Substitutions in a minibinder against a Chloroflexota diphosphokinase

The target was 2-amino-4-hydroxy-6-hydroxymethyldihydropteridine diphosphokinase from Chloroflexota.

Target sequence: MTVYLGLGSNLGCRERNLAECVRRLSGQPPVSQPPVRPDSPPAHESLLKSGDLRLVRSSDVYETEPWGFADQRPFLNLVLEISTGVPPQQLLAGVKELETMLGRLPTPRTEERYGPRLIDIDILLYGSEIVDLPGLQVPHPRLHQRAFVLVPMAEIAQELIHPVLGISIGDLAGRVDGKDGVKKWSGQG

Starting binder: MESKRLKRDIKRLRKQLEKLKKNPSLSIVKLFLRFIESFLKSGKVSSDLKKLRREIKRYLEKLKKKR

This is the structural model for those sequences.
């Protein structure tokens, strides 16, 4: 099944956060897959196993111009095309677990008050499937309104048809409000 | 205001509704309605889009009665 994930970060080292998330989602590095010594904090088993997801392609990283308060850092965003056999509900649980793991990096003062996440992971599309359950809506219900998703998504999936709207991602990206404020990120960061 | 892009969108959305009617699903029609309502909330308002919303709501009620 072809799946599109939206990744975003506006805290810490944004590019590093995205890169680590991509590494974990891609399944490429068998990074710390200790099948023989699960001794540290094995509070629960990882919901996504090695080989569950395959990275097919990634968009470039984009930065969205700030439109909020002066102390808010701009987001870096990208879109991934993933191949998977993992069902949508299990995929959601797995990406939410990953958000938590990546957001568990040490904070300066107090860990019990984890504020904003270091990374946001959204399921944008799951093939042409349509899922409308509490906490799980695919296609993502605001996909067609989000320039910071549509612009990078159009880079890798311009001709893809939104399964509910019947409009291509490229056409949605060409008309979305705010598209002019979404620019390829130059790599300083 | 009804721009050229909005007219094209409405035409595609009407075509999509006809496709959804060929293989009807309550959840899909509900989601389609939600997307139409999000266009209306974004300030992209036209009488044709409001008509489409009403048509979808009527069809949704028809699907609920077939349960």
């Amino acid at each position: 099944m072809t799946v599109y994930l939206g990744l975003g970060s506006n805290l810490g080292c944004r590019e590093r956060n995205l890169a680590e998330c991509v590494r974990r989602l891609s399944g490429q590095p068998p990074v710390s897959q200790p099948p023989v010594r699960p001794d540290s904090p094995p509070a629960h088993e990882s919901l996504l196993k090695s080989g569950d997801l395959r990275l097919v392609r990634s968009s470039d990283v984009y930065e969205t111009e700030p439109w909020g308060f002066a102390d808010q850092r701009p987001f870096l965003n990208l879109v991934l095309e993933i191949s998977t056999g993992v069902p949508p509900q299990q995929l959601l649980a797995g990406v939410k677990e990953l958000e938590t793991m990546l957001g568990r990096l040490p904070t300066p003062r107090t860990e019990e008050r984890y504020g904003p996440r270091l990374i946001d992971i959204d399921i944008l599309l799951y093939g042409s499937e349509i899922v409308d359950l509490p906490g799980l809506q695919v296609p993502h219900p605001r996909l067609h309104q989000r320039a910071f998703v549509l612009v990078p998504m159009a880079e890798i999936a311009q001709e893809l048809i939104h399964p509910v709207l019947g409009i291509s991602i490229g056409d949605l990206a060409g008309r979305v409000d705010g598209k002019d404020g979404v620019k390829k990120w130059s790599g300083q960061g | 205001m009804e721009s050229k892009r909005l007219k094209r969108d409405i035409k595609r959305l009407r075509k999509q509704l006809e496709k959804l009617k060929k293989n009807p699903s309550l959840s899909i029609v509900k989601l389609f309605l939600r997307f139409i309502e999000s266009f209306l909330k974004s300030g992209k308002v036209s009488s044709d889009l409001k008509k489409l919303r009403r048509e979808i709501k009527r069809y949704l009620e028809k699907l609920k009665k077939k349960r």

Every structure and outcome here reflects a computer prediction of the interface, not a laboratory measurement.

The first variant was p.Arg12Val + p.Phe35Lys. Binder Arg12, in helix 1, touched target Ile167 and paired with Asp171; binder Phe35, in helix 2, lay against target Pro141, His144, His162, Val164 and Leu165. Compared with the starting design, the pair was predicted to reduce affinity and was discarded. No reliable pose emerged. Losing a salt bridge or putting charge on a largely nonpolar patch could each have been responsible.

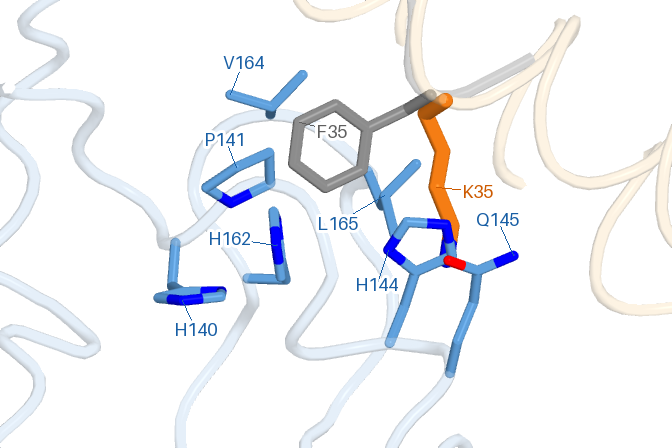
Binder p.Phe35Lys near target Pro141, His144 and Leu165, with the old side chain gray, the new orange and target residues blue. The close-ups each come from a single predicted structure, whose polar contacts are dashed; the description keeps to bonds found in a majority of the models.

Next, p.Arg34Gly removed a helix 2 salt bridge to target Asp132. Engineered into the running best, it preserved predicted binding but was not adopted. The pose shifted and binder Ser27 hydrogen-bonded to that aspartate, suggesting the bridge was replaceable.

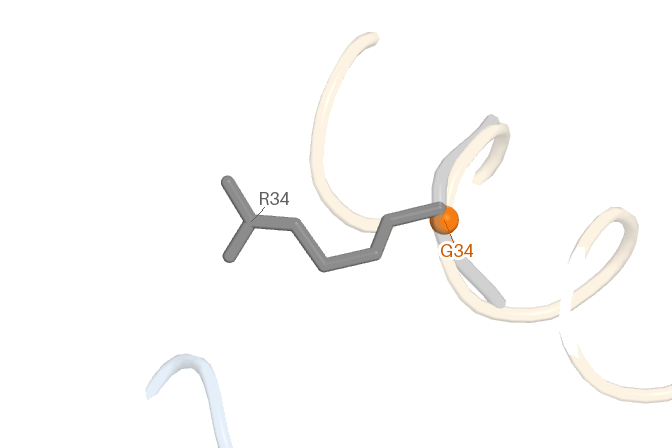
The site of binder p.Arg34Gly.

In p.Arg5Asp + p.Ser27Leu, binder Arg5 (helix 1) had touched target Arg175 and hydrogen-bonded to the Gly174 backbone, while binder Ser27 (helix 2) grazed target Asp132. Predicted binding rose, making this the running best. Binder Asp5 formed a salt bridge with target Arg175, and Leu27 rested on the target's Asp132. Replacing like charges with opposite ones plausibly helped, though neither substitution was tested alone.

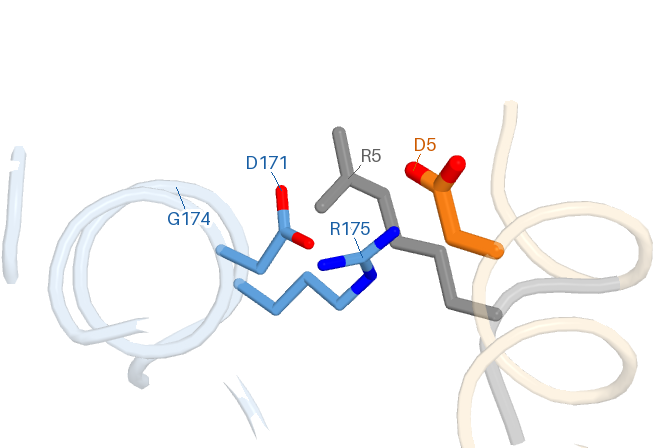
Binder p.Arg5Asp beside target Asp171, Gly174 and Arg175.

Then came p.Asp9Ser + p.Leu13Ile + p.Phe35Leu + p.Ser38Asp. In helix 1, Asp9 paired with target Arg175 and Leu13 touched target Leu165 and Ile167. In helix 2, Phe35 covered its patch and Ser38 hydrogen-bonded to target His144 and Gln145. The variant was predicted to lose much affinity and was dropped. Without a dependable pose, the cause could not be located.

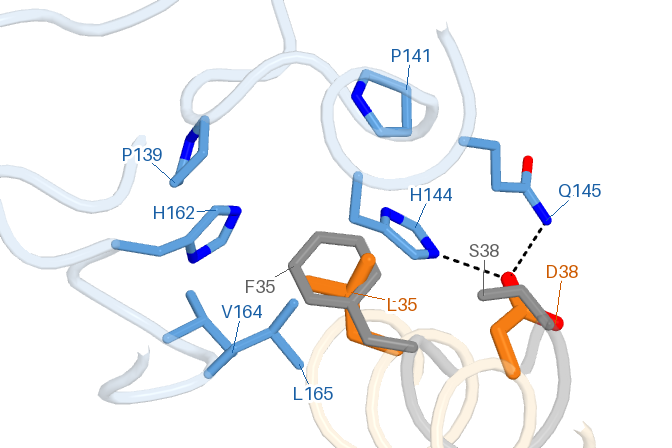
Binder p.Phe35Leu + p.Ser38Asp near target Pro141, His144 and Gln145.

The variant p.Ile28Val + p.Phe32Ile + p.Ser38Glu altered helix 2 residues touching, respectively, target Ile130, Val164 and Leu165, and His144 and Gln145. With these in place, predicted binding was weaker, and the running best stood. Binder Glu38 still hydrogen-bonded to both partners, but Ile32 missed target Leu165, the pose moved and helix 1 lost contacts. The new shapes may have seated the helices less well.

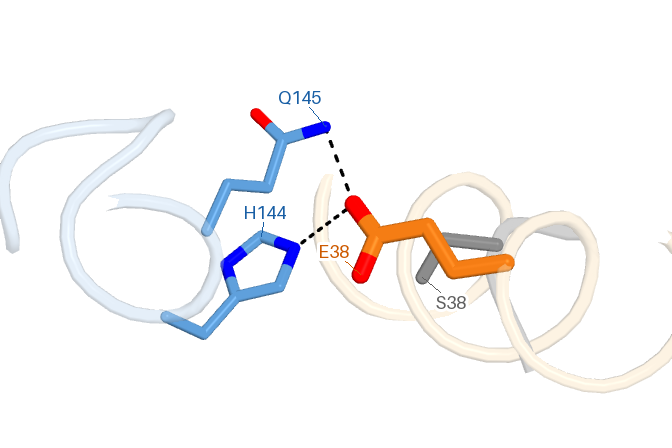
Binder p.Ser38Glu beside target His144 and Gln145.

In p.Asp5Tyr + p.Arg12Ile + p.Lys44Phe, binder Asp5, Arg12 and the loop residue Lys44 had formed salt bridges with target Arg175, Asp171 and Asp177, respectively. The combination was predicted to reduce affinity sharply and was rejected. The model found no convincing pose, perhaps because uncharged, greasy side chains suited this charged area poorly.

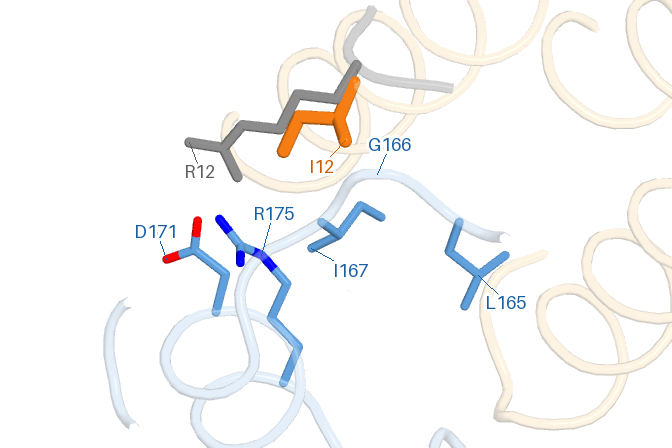
Binder p.Arg12Ile near target Ile167, Asp171 and Arg175.

The substitution p.Leu31Phe replaced a helix 2 leucine that only brushed target Ile130, Asp132 and Val164. It tightened modelled binding and was carried forward. The ring settled against those residues and target Pro139, while binder Leu27 reached target Ile130. Closer packing in this area was a plausible explanation.

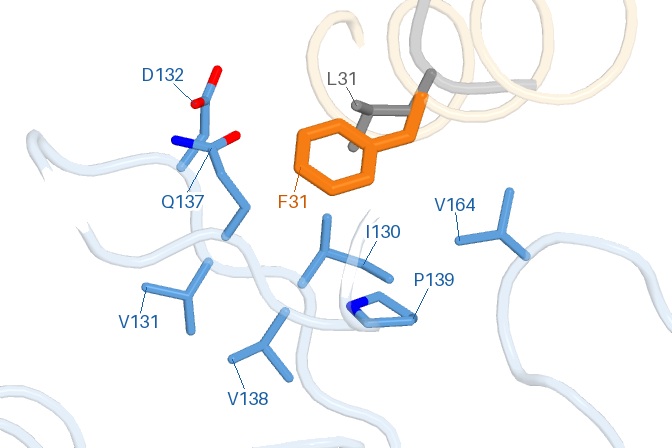
Binder p.Leu31Phe among target Ile130, Asp132, Pro139 and Val164.

In p.Gln16Leu + p.Arg34Leu, binder Gln16 (helix 1) had hydrogen-bonded to the target's Val164 backbone and touched Val164 through Gly166; binder Arg34 now only skimmed target Asp132 and Gln137. Predicted binding dropped steeply, and the pair was abandoned. No pose was trustworthy. Since position 34 had tolerated glycine, suspicion fell on Leu16, whose side chain cannot hydrogen-bond.

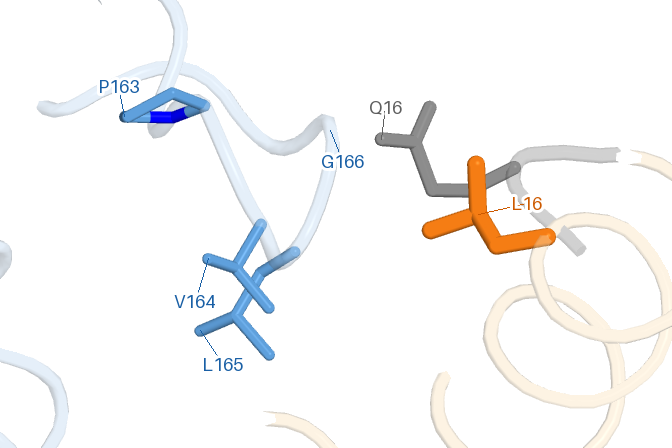
Binder p.Gln16Leu near target Val164, Leu165 and Gly166.

Next was p.Lys15Glu + p.Ile28Lys + p.Phe39Trp. Binder Lys15 (helix 1) had no lasting contact, Ile28 touched target Ile130, and Phe39 (helix 2) touched target His144 and Leu165. The variant was predicted to gain affinity and became the running best. Binder Glu15 stayed clear of the target, Lys28 kept its contact while hydrogen-bonding to the target's Pro163 backbone, and the larger Trp39 also reached target Leu172. Either addition could have contributed.

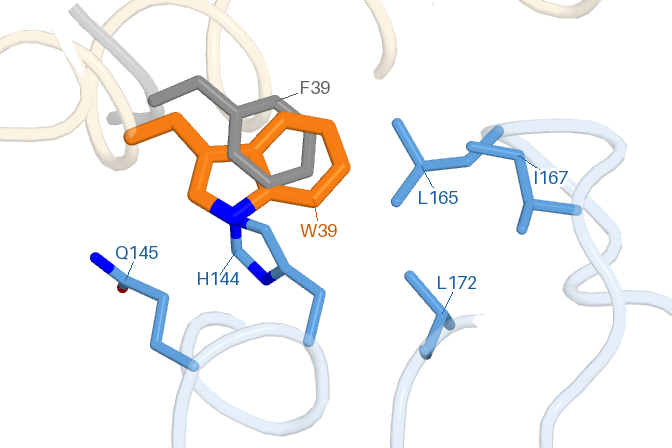
Binder p.Phe39Trp beside target His144, Leu165 and Leu172.

The substitution p.Leu13Val shortened the binder side chain resting on target Leu165 and Ile167. With it in place, predicted binding was far weaker, so leucine stayed. Valine reached only target Leu165, and binder Gln16 lost its hold on target Val164 and Leu165. Leucine's length apparently helped seat helix 1.

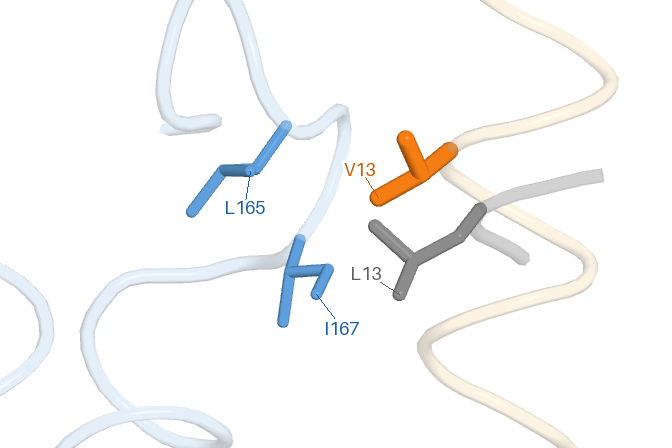
Binder p.Leu13Val beside target Leu165 and Ile167.

Then p.Phe31Val removed the ring touching target Ile130, Asp132, Pro139 and Val164. Compared with the running best, it was predicted to enhance affinity and was adopted. Valine retained all but Pro139, and binder Trp39 gained target Ile167, although other contacts disappeared. The contacts did not explain the gain, but the ring was evidently not essential.

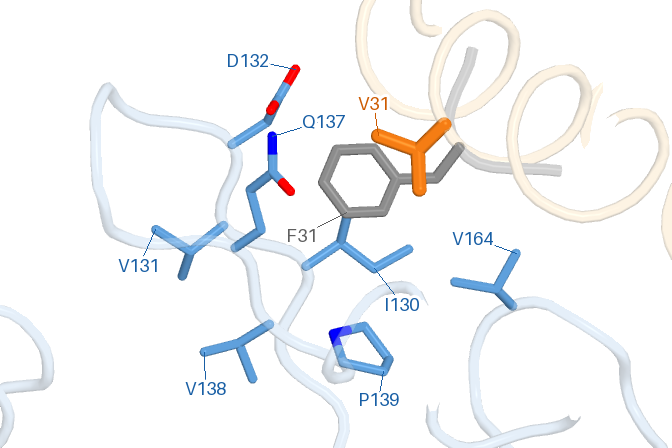
Binder p.Phe31Val among target Ile130, Asp132 and Val164.

The substitution p.Arg12Gln changed the binder arginine that touched target Ile167 and paired with Asp171, but sat near the like-charged Arg175. It loosened predicted binding and was set aside. Glutamine kept only the contact with target Ile167, so losing the salt bridge probably outweighed any relief from repulsion in this setting.

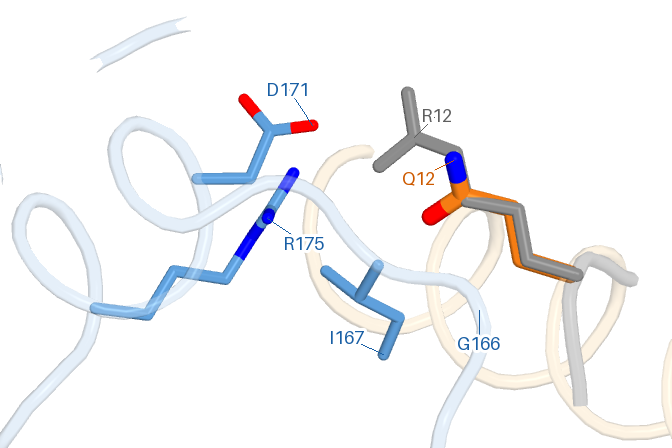
Binder p.Arg12Gln near target Ile167, Asp171 and Arg175.

In p.Arg8Lys + p.Asp9Thr + p.Arg12Gln + p.Val31Phe, binder Arg8 (helix 1) had sat near target Arg175, Asp9 had paired with it, Arg12 with target Asp171, and Val31 had touched target Ile130, Asp132 and Val164. Predicted binding rose, giving a new running best. Binder Lys8 merely grazed target Arg175, Thr9 hydrogen-bonded to it, and Gln12 now hydrogen-bonded to both it and Asp171. Binder Phe31 regained target Pro139 and Met1 made new contacts, while Asp5 lost its salt bridge. Two substitutions disfavored alone thus belonged to a better combination, possibly because neutral hydrogen bonds replaced a crowd of charges.

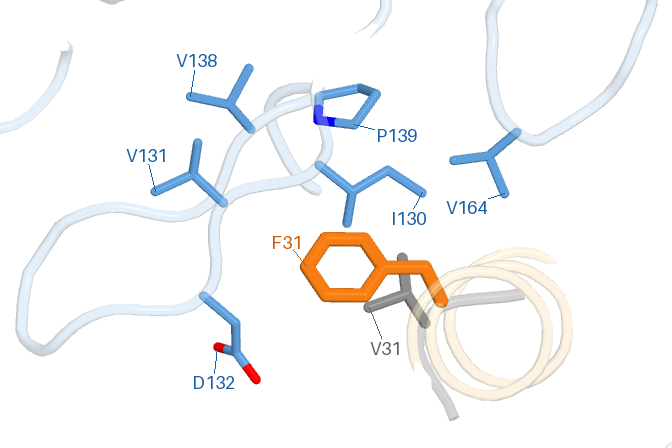
Binder p.Val31Phe among target Ile130, Asp132, Pro139 and Val164.

Next, p.Met1Tyr changed the binder's terminal residue, which touched target Arg175 and hydrogen-bonded through its backbone to target Asp177. The variant was predicted to keep the same affinity and was not retained. Tyrosine made no persistent contact, implying that this end contributed little.

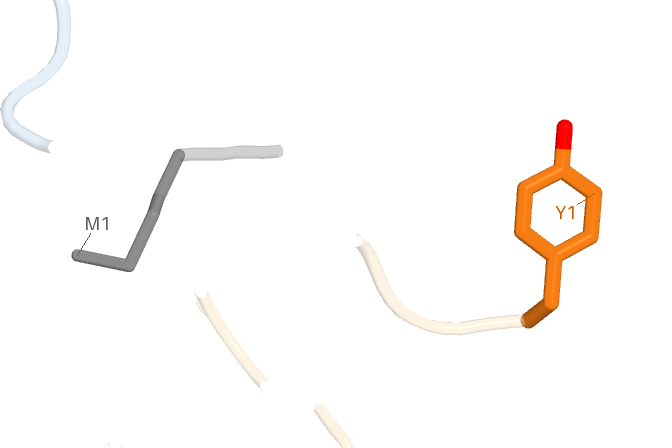
The site of binder p.Met1Tyr.

The variant p.Lys28Phe + p.Arg34Glu + p.Phe35Ala + p.Ser38Ala reworked helix 2, where Lys28 touched target Ile130 and Pro163, Arg34 paired with target Asp132, Phe35 spanned its broad patch, and Ser38 hydrogen-bonded to target Gln145. Predicted binding was far weaker, and the set was discarded. Binder Phe28 packed widely and Glu34 bonded to target Gln145, but Ala35 touched only target Leu165 and Ala38 nothing steadily. Losing the Phe35 ring was a likely, unisolated cause.

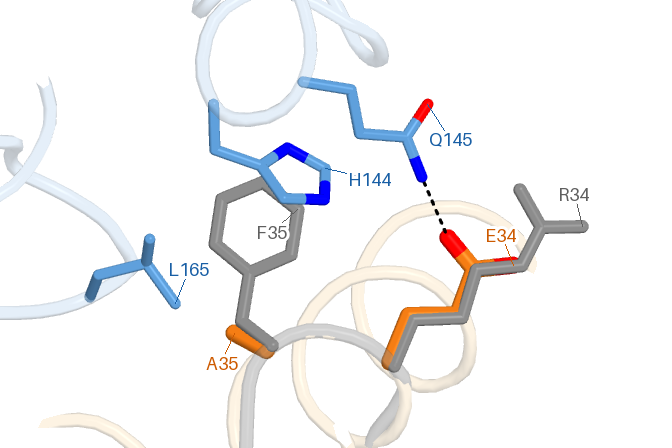
Binder p.Phe35Ala + p.Arg34Glu near target His144, Gln145 and Leu165.

The substitution p.Phe31Leu revisited the ring on target Ile130, Asp132, Pro139 and Val164. It was predicted to preserve affinity, and phenylalanine stayed. Leucine lost only Pro139, while binder Lys30 paired with target Asp132. This position seemed to accept several hydrophobic sizes, depending on its surroundings.

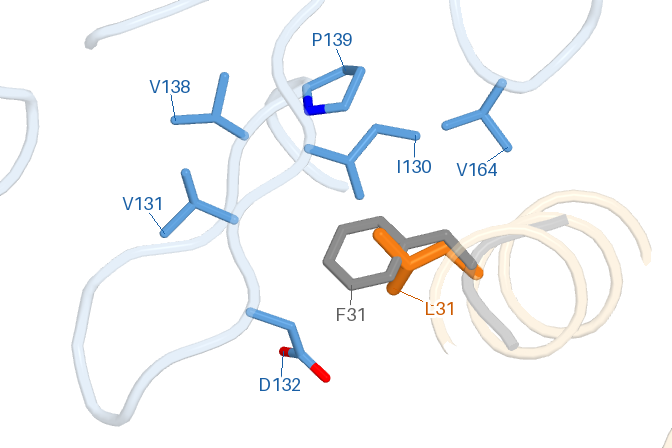
Binder p.Phe31Leu among target Ile130, Asp132 and Val164.

Then p.Arg34Asn removed the salt bridge to target Asp132. It left modelled binding about the same and was not adopted. Asparagine found no stable partner, again suggesting a dispensable bridge.

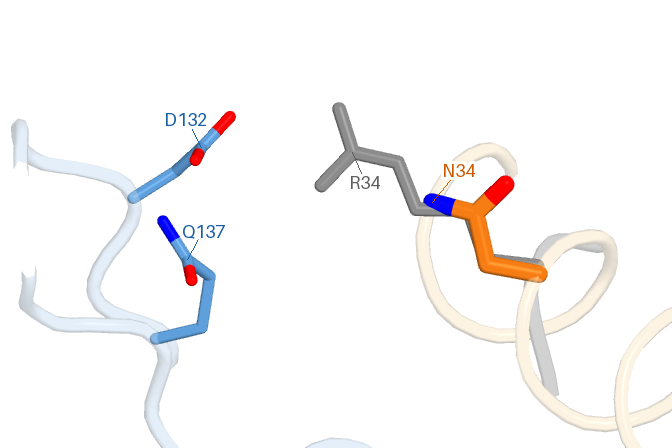
Binder p.Arg34Asn near target Asp132 and Gln137.

In p.Asp5Pro + p.Phe32Arg + p.Ser42Thr, binder Asp5 had touched target Arg175, Phe32 had lain on target Val164 and Leu165, and Ser42 (helix 2) had hydrogen-bonded to target Gln145. Predicted binding fell greatly, and the running best stood. Binder Pro5 and Thr42 kept their contacts; Arg32 bonded to the target's Val164 backbone but left Leu165, and binder Gln12 lost its bond to target Asp171. Proline may have disturbed helix 1, or arginine may have suited the nonpolar surface poorly.

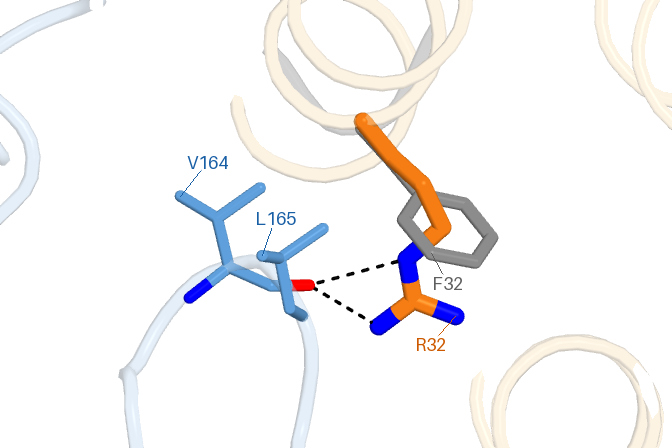
Binder p.Phe32Arg beside target Val164 and Leu165.

The best design overall carried p.Arg5Asp + p.Arg8Lys + p.Asp9Thr + p.Arg12Gln + p.Lys15Glu + p.Ser27Leu + p.Ile28Lys + p.Leu31Phe + p.Phe39Trp. It was predicted to bind far better than the start, with a confidently modelled interface.

Final binder: MESKDLKKTIKQLREQLEKLKKNPSLLKVKFFLRFIESWLKSGKVSSDLKKLRREIKRYLEKLKKKR

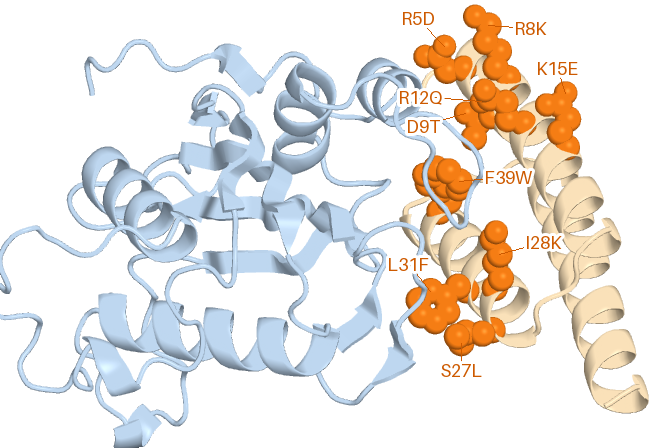
The final complex, with the target pale blue, the binder pale orange and side chains differing from the start as orange spheres.

The predictions favored a hydrophobic core around target Val164, Leu165 and Ile167, supplied by full-length Leu13 and aromatic Phe32, Phe35 and Trp39 on the binder, although only Leu13 was tested alone. Binder position 31 accepted various nonpolar side chains facing target Ile130. Around this core, the favored design placed hydrogen-bonding groups: Gln16 and Lys28 toward the target's backbone, Ser38 and Ser42 toward target Gln145, and Thr9 with Gln12 toward target Arg175 and Asp171, while Lys44 paired with target Asp177. Binder Met1 and Arg34 appeared dispensable.

The predictions argued against shortening binder Leu13 or removing Arg12's charge without accompanying changes. Less directly, they disfavored shrinking or charging binder Phe32 and Phe35, and replacing the polar contacts around the core with hydrophobic side chains.